The target is protein ApaG from Burkholderiales.

Target sequence: MQSPAFDIHVQTAYLADQSAPEREIFAFSYTITIVNCGDAPAQLIARHWKIEDERGPQDEVRGLGVVGQQPLLRPGERFEYSSGCRLRSDTGSMEGSYRFVTEAGEAFDVPVPRFVMHAAQSGGHRVLH

Starting nanobody (VHH), numbered sequentially rather than by an antibody scheme: QVQLQESGGGLVQPGGSLRLSCAASGRTFSRYGMGWFRQAPGKGREFVASISASGAMFDYTDSVKGRFTISRDNAKNTMYLQMNNLKPEDTATYYCARSKSRGTEFYPSEYDHWGQGTQVTVSS

Predicted starting complex, target first:
Amino acid sequence: MQSPAFDIHVQTAYLADQSAPEREIFAFSYTITIVNCGDAPAQLIARHWKIEDERGPQDEVRGLGVVGQQPLLRPGERFEYSSGCRLRSDTGSMEGSYRFVTEAGEAFDVPVPRFVMHAAQSGGHRVLH
Amino acid sequence: QVQLQESGGGLVQPGGSLRLSCAASGRTFSRYGMGWFRQAPGKGREFVASISASGAMFDYTDSVKGRFTISRDNAKNTMYLQMNNLKPEDTATYYCARSKSRGTEFYPSEYDHWGQGTQVTVSS
């Protein structure tokens, strides 16, 4: 038995039209691409996220699937999705993992390294400090 | 026992807007994730949006992304769904629901309390 190798790619965007900085609401999207670089299929079952901002930990959540799906990824296949979060500060981060299961029923976690989110400046967007 | 009550539904023309509210009783609102589901005649309940207990995480079904915004006010024990640019296919009874967990959830079985529903009708 073996754990398939996976690559995780993350792109983030500040959502100015869904934000209200005067009320300490900073909305972001994150787009995650998950690629099976291994030699065996595995199915994404669940996610785990830790969310922090400048004031420290803001939330920690676990849940089944991603965007209502539990994709089976064969070697070379990828899955891409977007989701959102709202931070209390113009800068913050997320980290976490995806729980996968092989065809043999063995579970393993694929980590998502911490990634940073920054708000854009008005008139062309920049990070507020 | 938690009770959930939706309001704000109605009849609206395509392209119009509505704001749904979900008022929750009790003292535990801020401990649980919340969601919106909808049901058109002859169909099962469809996931629309969810929001984590703190409000930090949120998710939408693809067909409403960019048009709907889920939010919550834990001091008022209320969740909201702002619906913009409404389309005839958005016509349904909308239900609010409280999750068993703190996070966003997509499946009805992950929700243990449900409102009675509010009708949204988008007529051409």
């Amino acid at each position: 038995m073996q754990s398939p190798a996976f690559d995780i790619h993350v792109q983030t965007a500040y959502l100015a039209d869904q934000s209200a900085p005067e009320r300490e609401i900073f909305a972001f999207s994150y787009t995650i691409t998950i690629v099976n670089c291994g030699d065996a299929p595995a199915q994404l079952i669940a996610r785990h996220w830790k969310i922090e901002d400048e004031r420290g930990p803001q939330d920690e959540v676990r849940g089944l699937g991603v965007v209502g799906q539990q994709p089976l990824l064969r070697p070379g296949e990828r899955f891409e999705y977007s989701s959102g979060c709202r931070l209390r500060s113009d800068t913050g981060s997320m980290e976490g993992s995806y729980r996968f299961v092989t065809e043999a029923g063995e579970a393993f976690d694929v980590p998502v390294p911490r990634f940073v989110m920054h708000a854009a400046q008005s008139g062309g967007h920049r990070v507020l400090h | 026992q938690v009770q959930l009550q939706e309001s704000g539904g109605g009849l609206v023309q395509p392209g119009g807007s509505l704001r749904l509210s979900c008022a929750a009783s009790g003292r535990t609102f801020s401990r649980y994730g919340m969601g919106w589901f909808r049901q058109a005649p002859g169909k099962g309940r469809e996931f629309v949006a969810s929001i984590s207990a703190s409000g930090a995480m949120f998710d939408y079904t693809d067909s409403v992304k960019g048009r709907f915004t889920i939010s919550r006010d834990n001091a008022k024990n209320t969740m909201y769904l702002q619906m913009n640019n409404l389309k005839p296919e958005d016509t349904a009874t909308y239900y609010c629901a409280r999750s068993k967990s703190r996070g966003t959830e997509f499946y009805p079985s992950e929700y243990d309390h449900w409102g009675q529903g509010t009708q949204v009708t988008v007529s051409s």

All structures and binding changes here are computed predictions, and none has been checked by measurement.

## Mutant 1: positions 58 and 110

What happens when the starting binder, our first baseline, changes F to D at position 58 in CDR2 and E to F at position 110 in CDR3?

Prediction: The pair is predicted to be severely damaging, so the baseline stays. Binder F58 lies against target G84, C85 and R86, while binder E110 only grazes target L64. The mutant cannot be placed reliably on the target. Losing the ring at 58 is a plausible cause, but the two mutations are not separated.

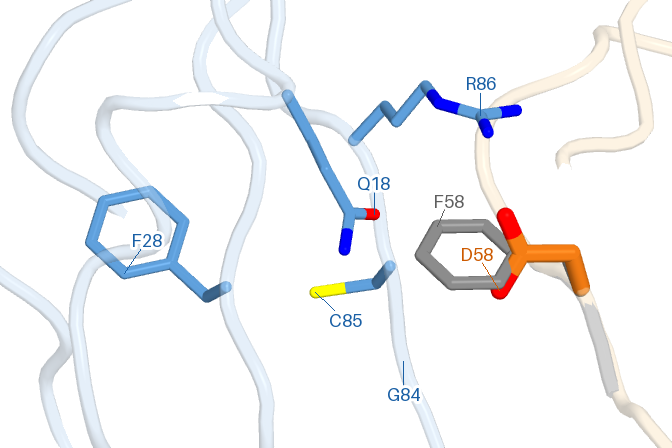
F (gray) to D (orange) at position 58, overlaid on the baseline pose, with target G84, C85 and R86 in blue. Each close-up shows one of several predicted models, with close polar atoms joined by dashes; only those that persist from model to model count as bonds in the text.

## Mutant 2: positions 104 and 106

How does CDR3 respond to T to I at position 104 together with F to L at position 106?

Prediction: Predicted affinity decreases sharply, and neither mutation is kept. Binder T104 hydrogen-bonds to target R47 through both backbone and side chain, and binder F106 covers target V66, V67 and G68. Isoleucine lacks the hydroxyl and leucine the broad ring. Either loss could matter, though the mutant's modelled complex is too uncertain to interpret.

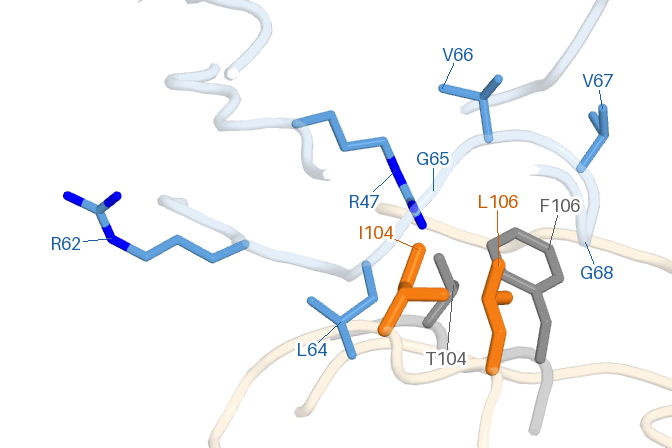
T to I at position 104 and F to L at position 106, near target R47, V66, V67 and G68.

## Mutant 3: position 103

What is the effect of G to D at position 103 in CDR3?

Prediction: This mutant is predicted to bind worse and is set aside. The glycine only brushes target V61 and R62, whereas aspartate rests on both and hydrogen-bonds to the R62 backbone. These added contacts do not explain the decline. The loop may depend on glycine's small size or backbone freedom.

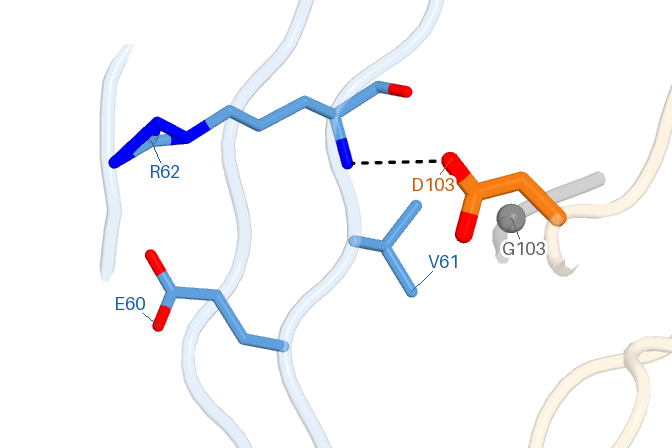
G to D at position 103, beside target E60, V61 and R62.

## Mutant 4: positions 55 and 58

What follows from G to E at position 55 and F to Y at position 58, both in CDR2?

Prediction: The pair is predicted to be tolerated, with no clear gain, so the baseline is unchanged. Binder position 55 remains in marginal contact with target R86. Binder Y58 still lies against target G84, C85 and R86, although the backbone hydrogen bonds that F58 makes to target S83 and G84 are absent. Keeping an aromatic ring may be enough here.

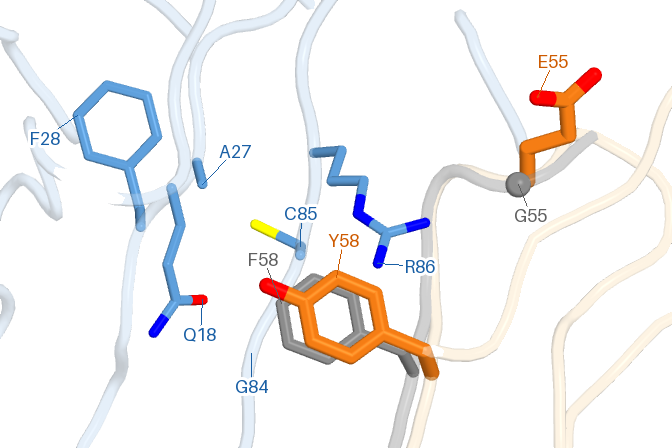
G to E at position 55 and F to Y at position 58, with target G84, C85 and R86.

## Mutant 5: positions 51 and 107

How does the binder fare with I to E at position 51 in CDR2 and Y to Q at position 107 in CDR3?

Prediction: The combination is predicted to be advantageous and becomes the baseline. Binder I51 hardly reaches target R86, but E51 forms a salt bridge with it. Binder Q107 gives up the tyrosine's packing and hydrogen bond at target G68.

Elsewhere, the backbone of binder G55 gains a hydrogen bond to target R86 and binder F58 reaches target A27, while binder K65 and F106 lose target S82 and V66, respectively. Closer engagement around R86 may outweigh the losses, but neither mutation can be credited alone.

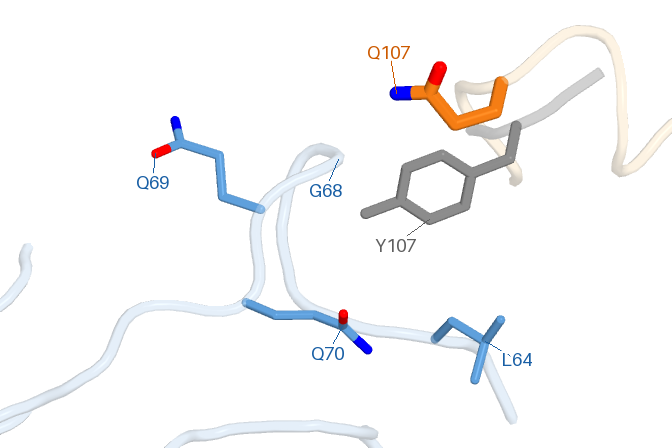
Y to Q at position 107, near target L64, G68, Q69 and Q70.

## Mutant 6: positions 103 and 104

What do G to F at position 103 and T to N at position 104 do to this baseline?

Prediction: The mutant is inferior by the score and is dropped. Binder N104 preserves the hydrogen bonding to target R47, and binder F103 adds packing against target V61 and R62, while binder F58 loses target A27. The result fits a preference for glycine at 103, although N104 may share the blame.

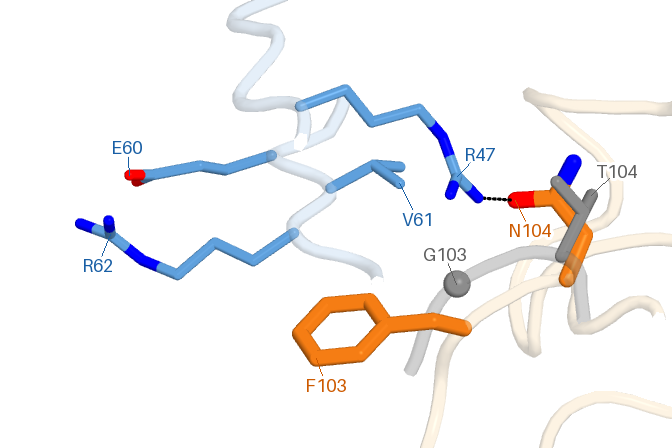
G to F at position 103 and T to N at position 104, with target R47, V61 and R62.

## Mutant 7: position 51

What comes of E to L at position 51, which removes a charge from the binder's CDR2?

Prediction: The mutation is predicted to be harmless but no improvement, so E51 stays. Leucine loses the salt bridge to target R86, and binder G55 loses its hydrogen bond there. Binder Y60 bonds to R86 instead, which may compensate. The salt bridge itself therefore seems dispensable.

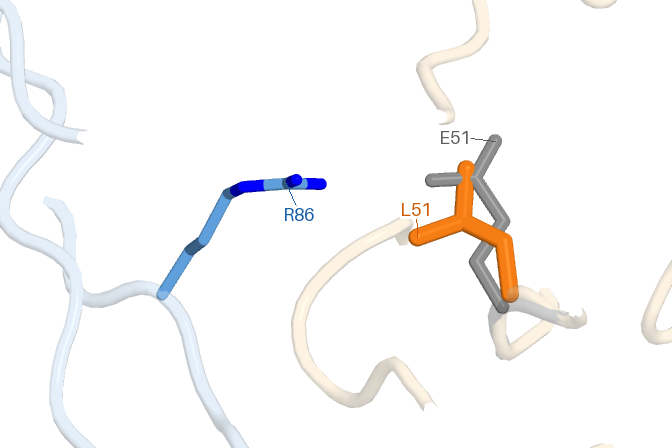
E to L at binder position 51, beside target R86.

## Mutant 8: position 58

How does F to Q at position 58 compare with the baseline?

Prediction: It is predicted to bind far worse, and F58 is retained. The ring spans target A27, G84, C85 and R86, whereas glutamine packs only against R86 and loses the backbone pairing with G84. Hydrogen bonds from binder S52 to target D59 and binder G55 to target R86 also vanish. A flexible polar side chain seems a poor cover for the flat patch around target G84.

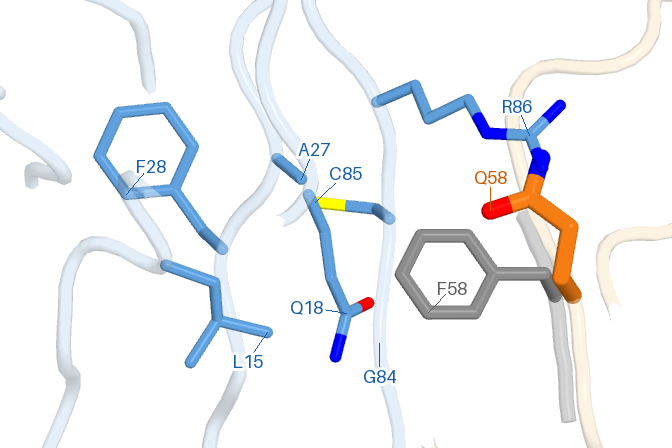
F to Q at position 58, among target L15, A27, G84, C85 and R86.

## Mutant 9: position 101

What does S to T at position 101 in CDR3 do?

Prediction: Predicted affinity is essentially unchanged, and the baseline stands. Binder S101 only skims target R62, and threonine makes no consistent contact. This position probably contributes little to the interface.

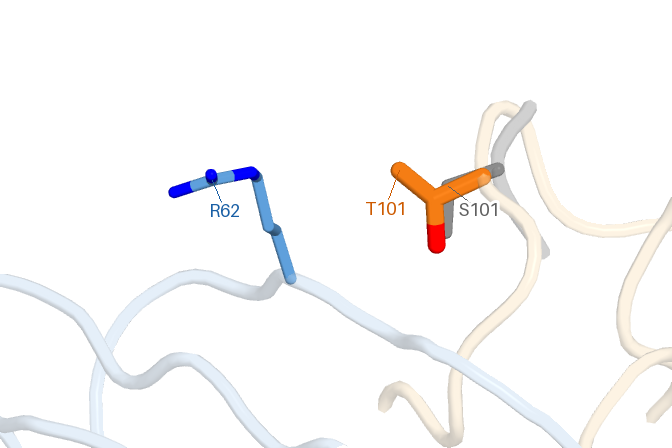
S to T at position 101, near target R62.

## Mutant 10: positions 58 and 59

What happens with F to Y at position 58 and D to T at position 59 in the binder's CDR2?

Prediction: The pair is predicted to be very harmful and is rejected. Binder Y58 loses target A27 but keeps the packing on target G84, C85 and R86 and the backbone pairing with G84. Binder T59 loses the aspartate's hydrogen bond to target S83. Since Y58 is tolerated in mutant 4, T59 is the likelier cause, though the backgrounds differ.

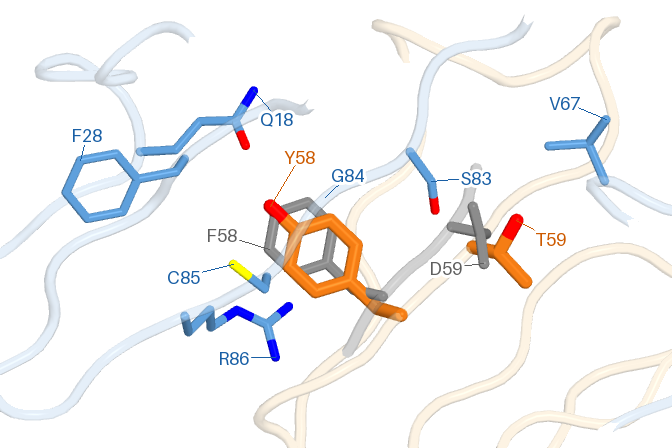
F to Y at position 58 and D to T at position 59, with target V67, S83, G84 and R86.

## Mutant 11: position 58

What results from G replacing F, that is, F to G at position 58?

Prediction: Predicted affinity decreases greatly, so the baseline holds. Glycine still pairs with the backbone of target G84, but all the ring's packing is gone, and binder M57 loses contact with target W49. Backbone pairing alone appears insufficient to anchor this stretch of CDR2.

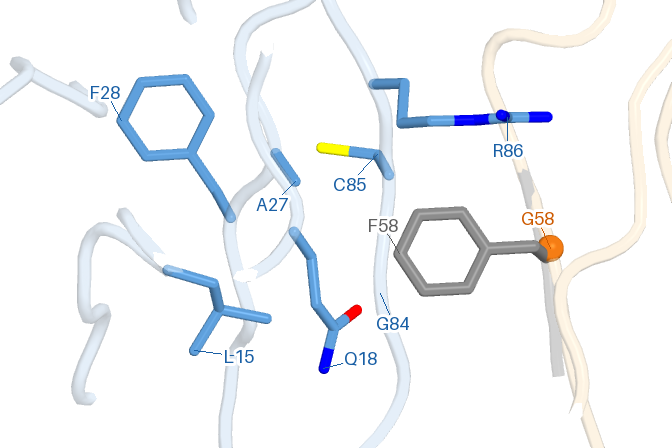
F to G at position 58, facing target A27, G84, C85 and R86.

## Mutant 12: positions 52 and 58

How do S to Y at position 52 and F to K at position 58 work together in CDR2?

Prediction: This mutant is far inferior by the score and is discarded. In the baseline, binder S52 hydrogen-bonds to target D59 and binder F58 rests against target R86 and its neighbours. No dependable binding arrangement emerges for the mutant. Tyrosine might crowd the serine's site, while lysine removes the ring and could repel R86.

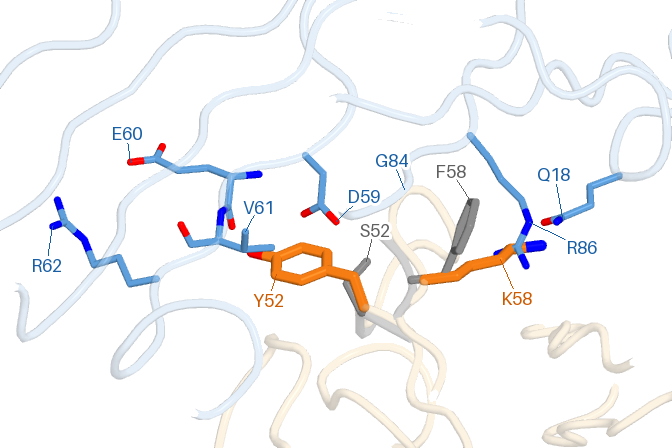
S to Y at position 52 and F to K at position 58, overlaid on the baseline pose near target D59, V61, G84 and R86.

## Mutant 13: positions 59 and 102

What is the outcome of D to E at position 59 in CDR2 with R to N at position 102 in CDR3?

Prediction: The pair is predicted to be damaging and is not carried forward. Binder E59 keeps the hydrogen bond to target S83. Binder N102 trades the arginine's salt bridge with target D59 for a hydrogen bond to the backbone of target E60, and binder F58 loses target A27. The missing charge pair may be responsible, though the longer acid could also contribute.

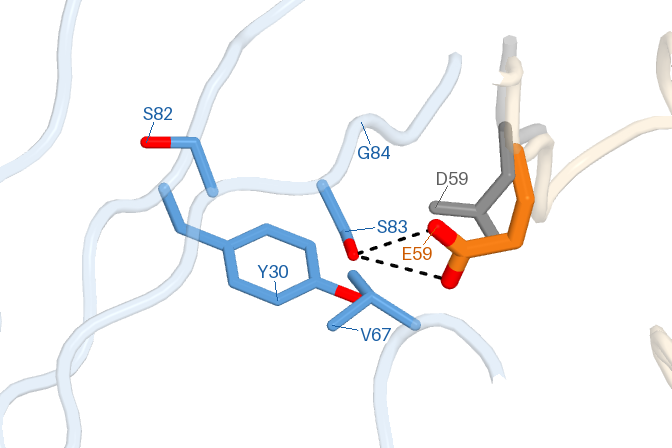
D to E at binder position 59, near target Y30, V67, S82 and S83.

## Mutant 14: position 59

How does the binder respond to D to P at position 59?

Prediction: It is predicted to bind much worse, so the aspartate stays. The mutant's placement is uncertain, leaving only chemical inference. Proline cannot reproduce the side-chain hydrogen bond to target S83, and its rigid ring may distort the backbone beside binder F58.

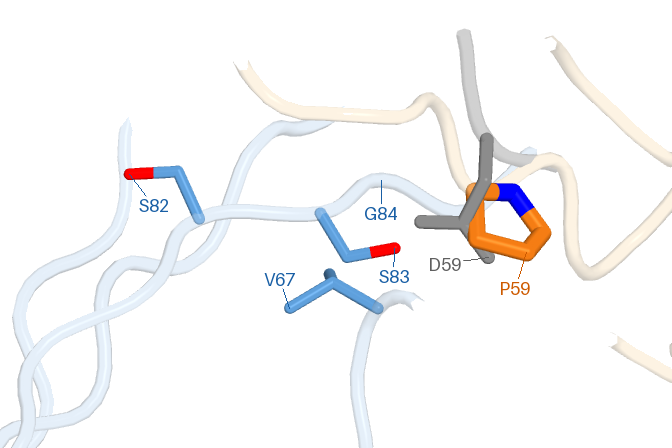
D to P at binder position 59, with target V67, S82, S83 and G84.

## Mutant 15: position 55

What is the effect of G to Q at position 55 in CDR2?

Prediction: The mutation is predicted to be harmful, and glycine is kept. Both residues hydrogen-bond to target R86 through their backbone, so the contacts offer no explanation. Glutamate here is tolerated within mutant 4, which argues against a strict need for glycine.

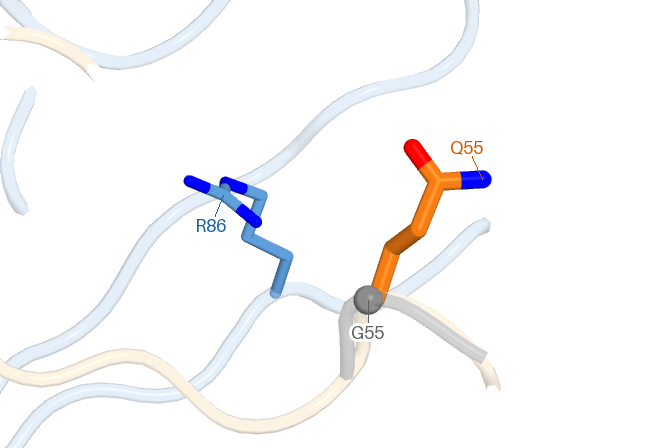
G to Q at position 55, beside target R86.

## Mutant 16: position 56

What follows from A to M at position 56 in CDR2?

Prediction: Predicted affinity increases, and this mutant becomes the baseline. Alanine sits against target Q58 and D59, whereas methionine contacts target Q58 and I51 and preserves the backbone pairing with target R86. Binder S52 loses its hydrogen bond to target D59. The longer nonpolar side chain probably more than compensates by extending the hydrophobic contact that binder M57 already makes with target I51.

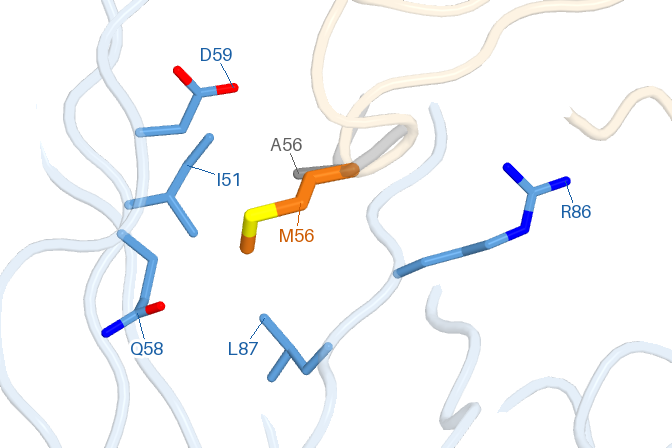
A to M at position 56, among target I51, Q58, D59 and R86.

## Mutant 17: position 52

What follows from S to W at position 52 in CDR2?

Prediction: The mutation is predicted to be highly damaging, and serine remains. Binder S52 now makes only glancing contact with target D59 and V61, while tryptophan presses against both and against target I51. The extra packing does not account for the loss. Together with mutant 12, it suggests that a bulky ring fits poorly here.

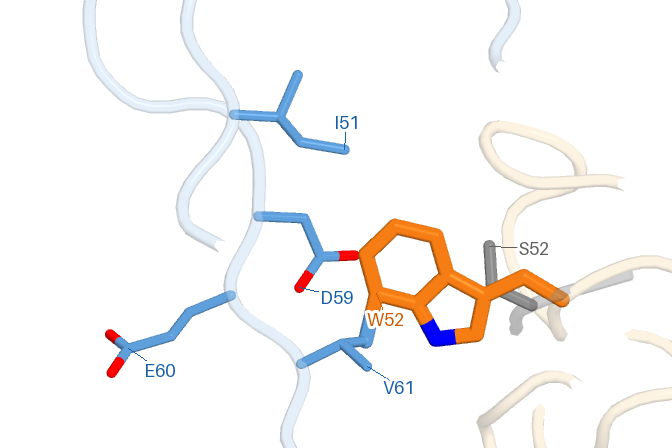
S to W at position 52, with target I51, D59, E60 and V61.

## What the target wants from a binder

The best design is mutant 16, which is predicted to bind far better than the start and has a confidently modelled interface. It carries I to E at position 51, A to M at position 56 and Y to Q at position 107.

Final sequence: QVQLQESGGGLVQPGGSLRLSCAASGRTFSRYGMGWFRQAPGKGREFVASESASGMMFDYTDSVKGRFTISRDNAKNTMYLQMNNLKPEDTATYYCARSKSRGTEFQPSEYDHWGQGTQVTVSS

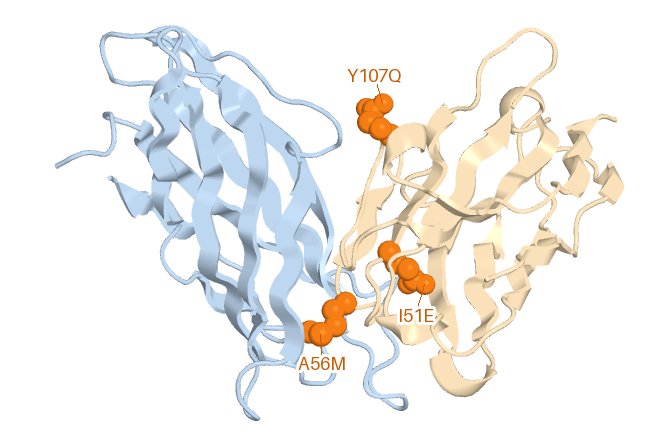
The final complex, with the target pale blue, the binder pale orange and the mutated side chains E51, M56 and Q107 as orange spheres.

The predictions favor a binder whose CDR2 carries the interface, with the backbone at positions 56 and 58 paired to target R86 and G84. Position 58 calls for an aromatic ring, with phenylalanine best supported. Methionine is preferred to alanine at 56, next to binder M57, which is never varied but contacts target Y30, W49, I51, V61, C85 and M94. Aspartate is favored at binder position 59, facing target S83. Binder position 51 accepts glutamate or leucine, with target R86 finding polar partners either way.

In CDR3, the predictions favor keeping a positive R102 opposite target D59, glycine at 103, a hydrogen-bonding T104 beside target R47, and the ring of F106 over target V67 and G68. The evidence for 102, 104 and 106 comes only from paired mutations.

The predictions argue against removing the ring at binder position 58, or placing proline at 59, glutamine at 55 or a bulky side chain at 52. As positions 52 and 103 show, added contact alone does not ensure better predicted binding.